The target was a WapI family immunity protein from Burkholderiales.

Target sequence: MTIGTSRVRLHSGLRFSDHDCFLEVDGSVEDDPSLQSCGDARLIVRIQSNGYSGQATAWVHGEDLLRFREELASLNASLRGKAGLSSMSPGVLAIEVLSVSSRGHVAVQGSIGGQLYGENAMFWHSVSFGFEFEQSQLEQATRASWLQGDAA

Starting binder sequence: MEKLIKKLFERLEDPHIQAVEYEGSLYAEVESEGKAAFFLVDKDLEVMHIMSDSKEFQKRVLEVIEEAKNQ

Folding the sequences together gives this model.
């Protein structure tokens, strides 16, 4: 139904999955050239990994998006190396997509987190994730709309 | 930095604040009334970066930062 096709076509974000594990990242890039933030993105990250799950918003620099795109494209082409993306805020988002064998096996790992402020205390929360996935998913991930840099 | 956090709680409607101090700077995400903003300020509360899903909310947050800087 439109669900299957629209999941692929309407899911303009990045997705890696294996069995019950997944990482989904949707993004919204600031494209107003009059703003200092032009090219930067707000990402909504959802993860499920080995019984752990979470969701967070992360803000990333446009330079980091471009570097991640280049690294991910290189990983897709060679099945060697790694691609990393981190949030502006330290510790809020870290994603690493990497080769884990000389035979083209790939994995994704990382974490989401944040330090919540109350009026009288602060609390750190975090969830880590990691799983191997079929390398064929790399090509679709390189096409995530927020990675294309159209707003830059 | 604690002065800015207190001012955010004072001026915004029931805010949700996540922030990290790193190398003298504060990286913060603030949500209030269904709007969100991210900002980075240095030790003198000079705004190095700001981004929001609402230009009105961004302006509001900048006003709070300026109040904290001047007090």
């Amino acid at each position: 139904m439109t669900i299957g096709t629209s999941r692929v076509r309407l899911h303009s974000g990045l997705r890696f999955s294996d069995h019950d594990c997944f990482l989904e990242v949707d993004g919204s890039v600031e494209d107003d050239p009059s703003l200092q933030s032009c090219g930067d993105a707000r990402l909504i990250v959802r993860i499920q990994s080995n019984g752990y799950s979470g969701q967070a918003t992360a803000w990333v620099h446009g330079e980091d998006l471009l570097r991640f795109r280049e690294e991910l494209a290189s990983l897709n082409a060679s099945l060697r190396g790694k691609a990393g993306l981190s949030s502006m805020s330290p510790g809020v988002l870290a994603i690493e997509v990497l080769s884990v064998s000389s035979r083209g096996h790939v994995a994704v790992q990382g974490s989401i987190g944040g330090q919540l402020y109350g009026e009288n205390a602060m609390f750190w929360h975090s969830v880590s994730f990691g799983f191997e996935f079929e390398q064929s998913q790399l090509e679709q991930a390189t096409r995530a709309s927020w990675l294309q840099g159209d707003a830059a | 930095m604690e002065k800015l956090i207190k001012k955010l709680f004072e001026r915004l409607e029931d805010p949700h604040i996540q922030a990290v101090e790193y190398e003298g700077s504060l990286y913060a995400e603030v949500e209030s009334e269904g709007k969100a903003a991210f900002f980075l300020v240095d030790k003198d509360l000079e705004v190095m970066h700001i981004m929001s899903d609402s230009k009105e909310f961004q302006k509001r947050v900048l006003e709070v930062i300026e109040e904290a800087k001047n007090q």

All structures and binding effects described here were predicted from modelled interfaces, not measured.

Judged against the starting binder, which served as the first template, E29A, F38A and H49Y together conferred greatly diminished predicted binding. On strand 2, A29 lost the glutamate's contact with target T57. On strand 3, A38 still reached target W59 but no longer M88. On strand 4, Y49 lay against target S37 and W59, without the histidine's M88 contact or its hydrogen bond to D40. The two alanines probably left the interface underfilled, though the three effects could not be separated.

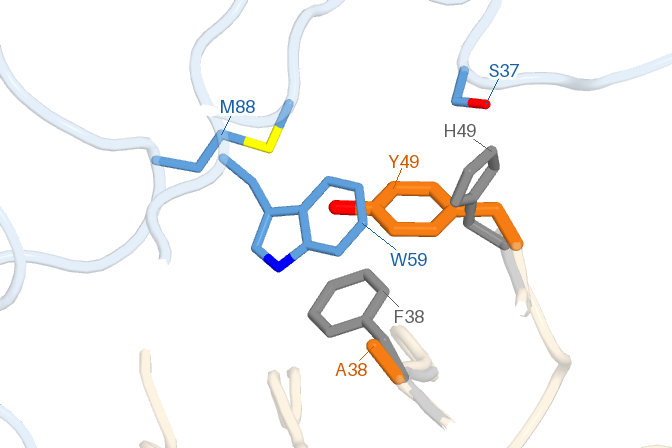
H49Y and F38A near target S37, W59 and M88, with the old binder laid onto the new pose, old side chains in gray, new ones in orange and target residues in blue. Throughout, dashed lines are the polar contacts of just the one model drawn; the text follows the consensus of the predictions, so the two can differ.

Predicted binding after Q18N and H49Y improved. Here Y49 preserved the hydrogen bond to target D40 and the contacts with S37 and M88, and also packed against Q36 and D40. On strand 1, N18 only grazed target Q115 and L116, where the glutamine had rested. The larger ring at 49 was a plausible source of the gain, but neither change was tested alone. This variant became the template.

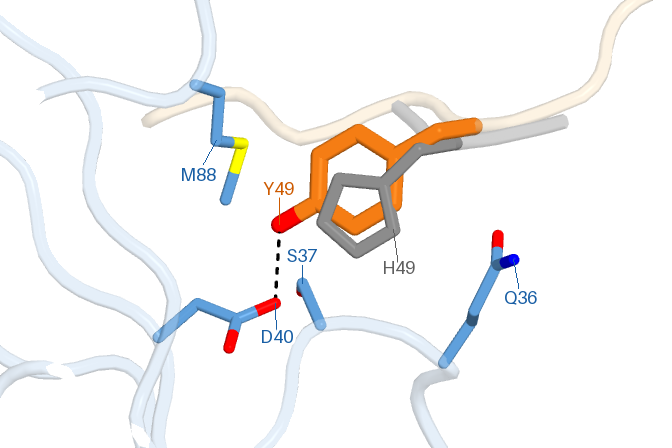
H49Y with target Q36, S37, D40 and M88.

One would expect the M51Y variant to bind more weakly than the template. The strand 4 methionine lay among target E30, S37, D40, A41 and W59. Tyrosine kept all of these and added a hydrogen bond to the E30 backbone, while binder E29 lost touch with W59. A flexible chain may have suited this crowded site better than a rigid ring.

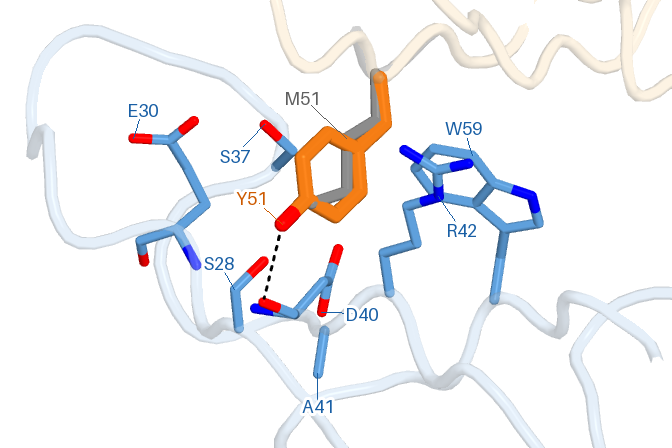
M51Y among target S28, E30, S37, D40, A41, R42 and W59.

Carrying I17A, A19G and E31D, the binder was predicted to bind far worse than the template. On strand 1, I17 and A19 had formed backbone hydrogen bonds with target Y117 and Q115 respectively, and both had packed against Y117. On strand 2, E31 had formed a salt bridge with target R42. The variant could not be placed reliably on the target, so its contacts were unknown. Smaller side chains and a flexible glycine may have undermined the strand pairing, and aspartate may have fallen short of R42.

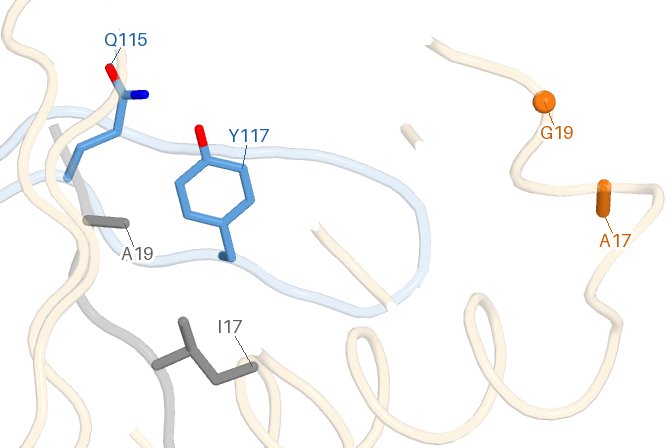
I17A and A19G beside target Q115 and Y117, with the variant laid onto the earlier design's pose.

The variant with F38L, Y49L and I50N was classed as strongly reducing predicted affinity. L38 kept target W59 but lost M88, while L49 kept only M88, giving up Q36, S37 and the hydrogen bond to D40. On strand 4, N50 lost the isoleucine's marginal contacts, and binder M48 no longer bonded through its backbone to target Q36. Leucine seemed a poor substitute for the reach of the two aromatic rings, although N50 may have contributed.

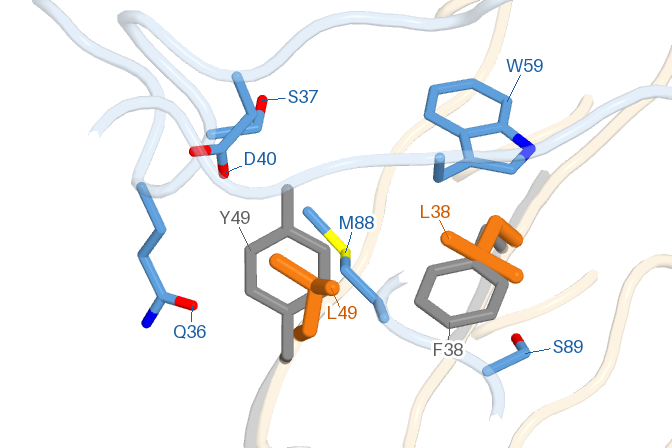
Y49L and F38L with target Q36, S37, D40, W59, M88 and S89.

Introduced into the template, S25K produced no net change in predicted binding. Neither serine nor lysine at this strand 2 position made lasting contact with the target, which probably explained the tolerance. The change was not kept.

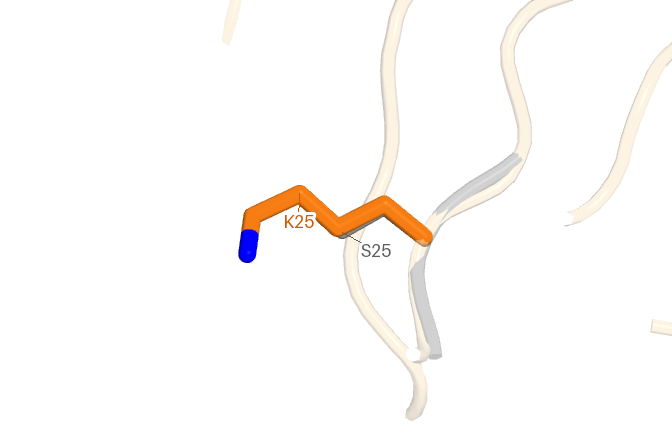
S25K, with no target residue close enough to be drawn.

Relative to the template, Y22F, E29L and K55E conferred diminished predicted binding. F22 on strand 1 still rested on target P90, and L29 still touched T57 and W59. On helix 2, however, K55E removed a salt bridge with target D32, and binder M51 lost its contact with A41. Either the charge reversal or the loss of a polar group at 29 could have been costly.

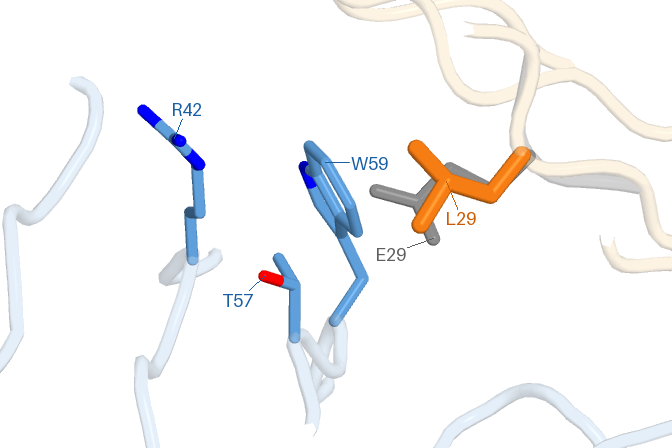
E29L with target R42, T57 and W59.

Predicted binding after A36L remained comparable. On strand 3, the alanine had only brushed target R42 and W59. Leucine packed against W59, but binder D53 lost its salt bridge with R42, and the two effects may have cancelled. The template was retained.

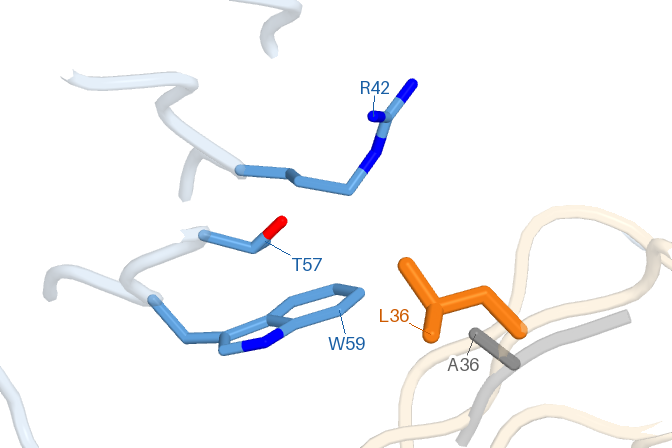
A36L with target R42, T57 and W59.

The E29V variant would be expected to bind more weakly than the template. Valine kept contact with target W59 but lost T57, and new contacts from binder N18 to target G114 and Q115 did not compensate. This single change suggested that a short hydrophobic side chain was a poor match beside target T57 and W59.

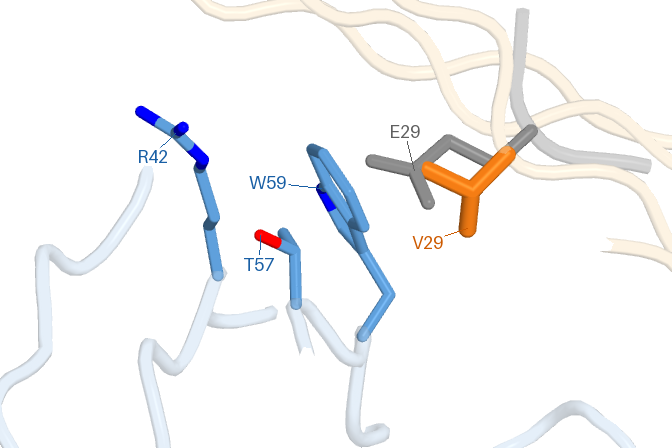
E29V with target R42, T57 and W59.

With I5Y, the binder was modelled as binding worse than the template. The helix 1 isoleucine had packed against target Y117, and tyrosine did the same while adding a hydrogen bond to it. The contacts did not explain the loss.

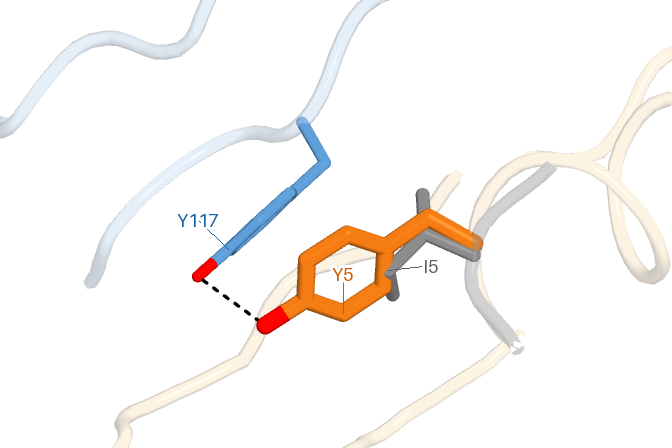
I5Y beside target Y117.

The Y22D variant was classed as neutral for predicted affinity. Aspartate touched target P90 as tyrosine had, although binder E29 lost its contact with W59. An aromatic ring therefore appeared dispensable at 22. The change was not carried forward.

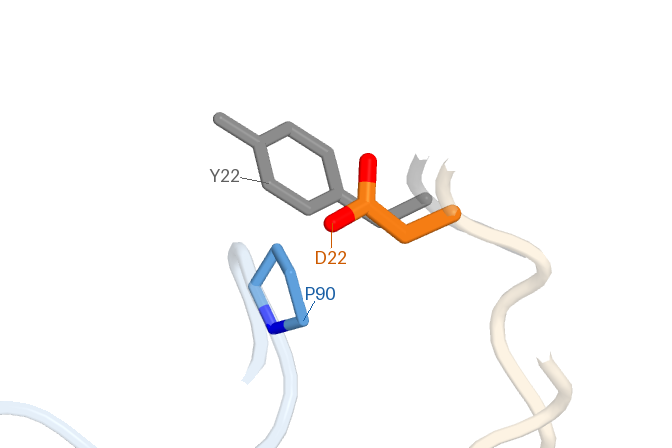
Y22D beside target P90.

Placed in the template, D53F produced a gain in predicted binding. This loop position exchanged a salt bridge with target R42 for packing against S28, V29 and E30. Binder K55 also lost its salt bridge with target D32, and M51 its contact with E30. Covering this stretch of target strand with a ring was apparently worth more than the ion pairs, perhaps because water competes for exposed charges. This variant became the template.

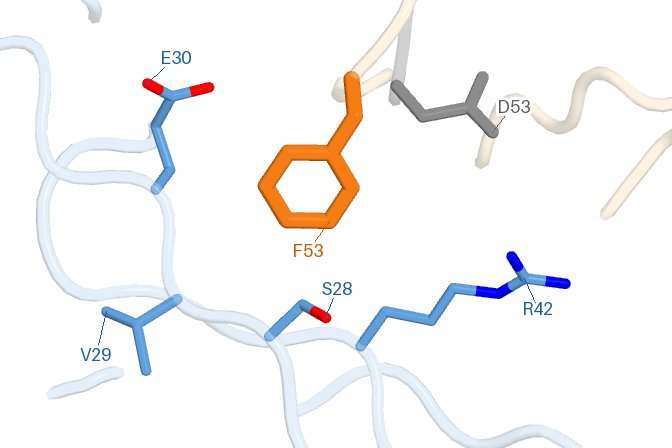
D53F with target S28, V29, E30 and R42.

Judged against that template, Y22F, F38I and I50S conferred weaker predicted binding. F22 kept target P90, and S50 skimmed Q36 and S37 much as isoleucine had. The clearest difference was that I38 touched target W59 but not M88. Alanine and leucine had lost the same contact, pointing to a need for the ring at 38, though each came with other changes.

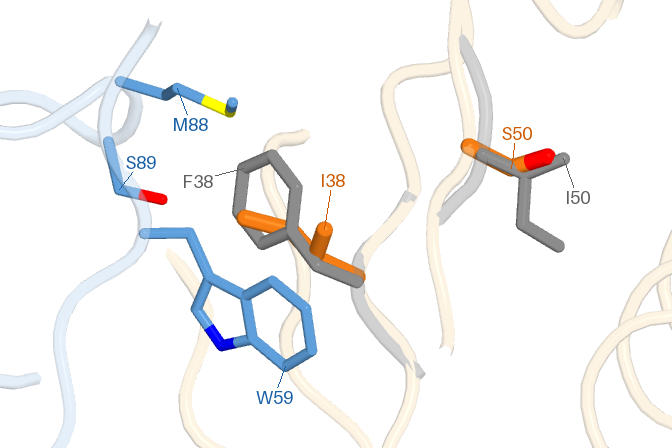
F38I and I50S with target W59, M88 and S89.

Predicted binding after V20I, E29D and Q58R improved. In the template, E29 had contacted target R42, T57 and W59, whereas D29 kept only the packing and hydrogen bond with W59. On helix 2, R58 reached target L35, where glutamine had made no lasting contact. I20 on strand 1 stayed at the fringe, as valine had. Binder A36 also gained packing against W59, and the A19 backbone gained a hydrogen bond to Q115. No single change could be credited, and all three entered the template.

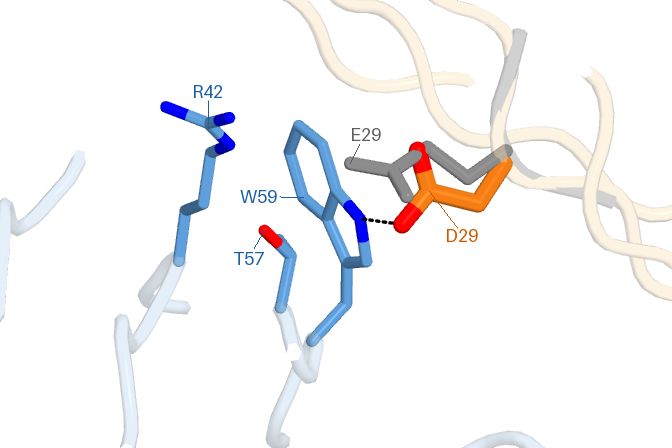
E29D with target R42, T57 and W59.

One would expect the variant with F38Y and F53E to bind less tightly than the template. Y38 kept target W59 and M88 and added hydrogen bonds to S89, though binder Y27 lost M88. E53 gave up the ring's packing on target S28, V29 and E30 and made only slight contact with R42. That loss fitted the earlier preference for phenylalanine over an acid at 53, and left the effect of Y38 itself unresolved.

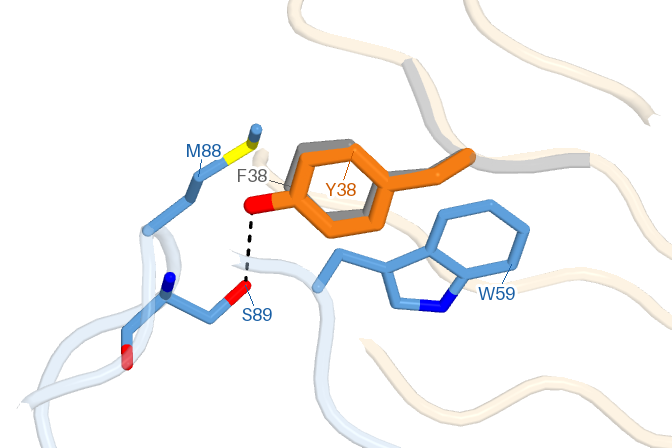
F38Y with target W59, M88 and S89.

Carrying D29I, A36W and M48D, the binder was predicted to bind worse than the template. I29 packed against target W59 and V92 but could not hydrogen-bond to W59. W36 added contact with target T57, while binder E31 lost its salt bridge with R42. On strand 4, D48 preserved the backbone bond to target Q36. The added hydrophobic bulk may not have repaid the lost polar contacts.

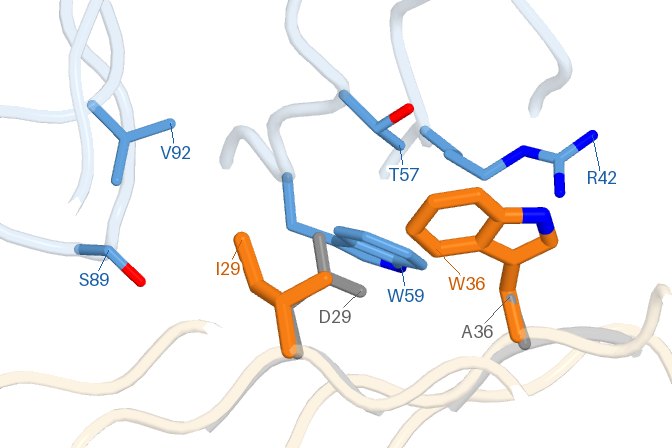
D29I and A36W with target R42, T57, W59, S89 and V92.

The variant with F9E, A19E and M51Y was classed as sharply reducing predicted affinity. On helix 1, E9 lost the phenylalanine's packing against target Y117, G118 and E119. E19 still touched Y117 but lost its backbone bonds to Q115. Binder I5 and H16 lost their packing as well, and I17 its backbone pairing with Y117. Y51, already unfavorable alone, bonded to target E30 and lost A41. The new charges had probably disrupted the strand pairing and its hydrophobic cover.

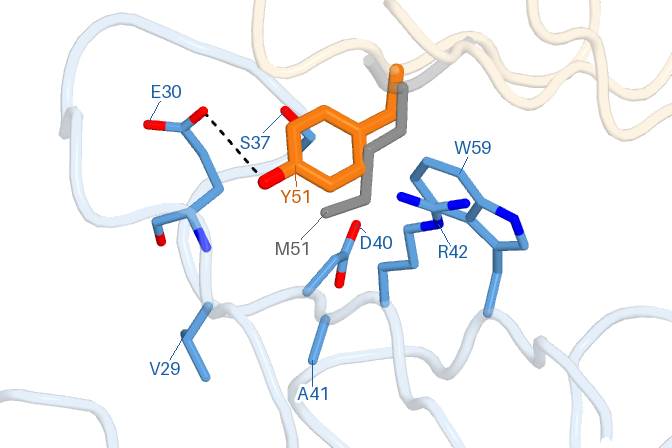
M51Y among target V29, E30, S37, D40, A41, R42 and W59.

The best design carried Q18N, V20I, E29D, H49Y, D53F and Q58R. It was predicted to bind far better than the starting binder, with a confidently modelled interface.

Final binder sequence: MEKLIKKLFERLEDPHINAIEYEGSLYADVESEGKAAFFLVDKDLEVMYIMSFSKEFRKRVLEVIEEAKNQ

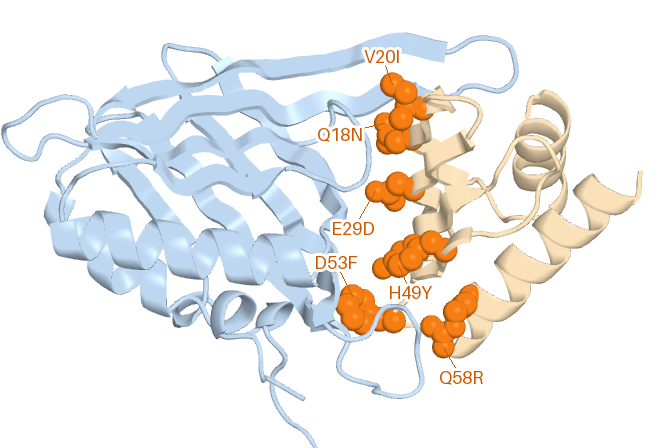
The final complex, with the target in pale blue, the binder in pale orange and side chains that differ from the start as orange spheres.

For this target, the predictions favored backbone pairing of binder I17 and A19 with target Y117 and Q115, with hydrophobic I5 and F9 covering Y117. They favored aromatic rings at binder 38 to span target W59 and M88, at 49 to cover Q36 and S37 while bonding to D40, and at 53 to cover S28 through E30. Flexible methionine suited 51, and an acid able to hydrogen-bond to target W59 suited 29. The best design also placed Y27 against target M88 through P90, E31 against R42 and R58 against L35, though none was tested alone. Binder 22 and 25 tolerated charged replacements.

The predictions argued against tyrosine at 5 or 51 and valine at 29, even though both tyrosines added hydrogen bonds. On the weaker evidence of combined changes, they also disfavored other hydrophobic residues at 29, nonaromatic residues at 38 or 49, and trimming or charging the side chains around target Y117.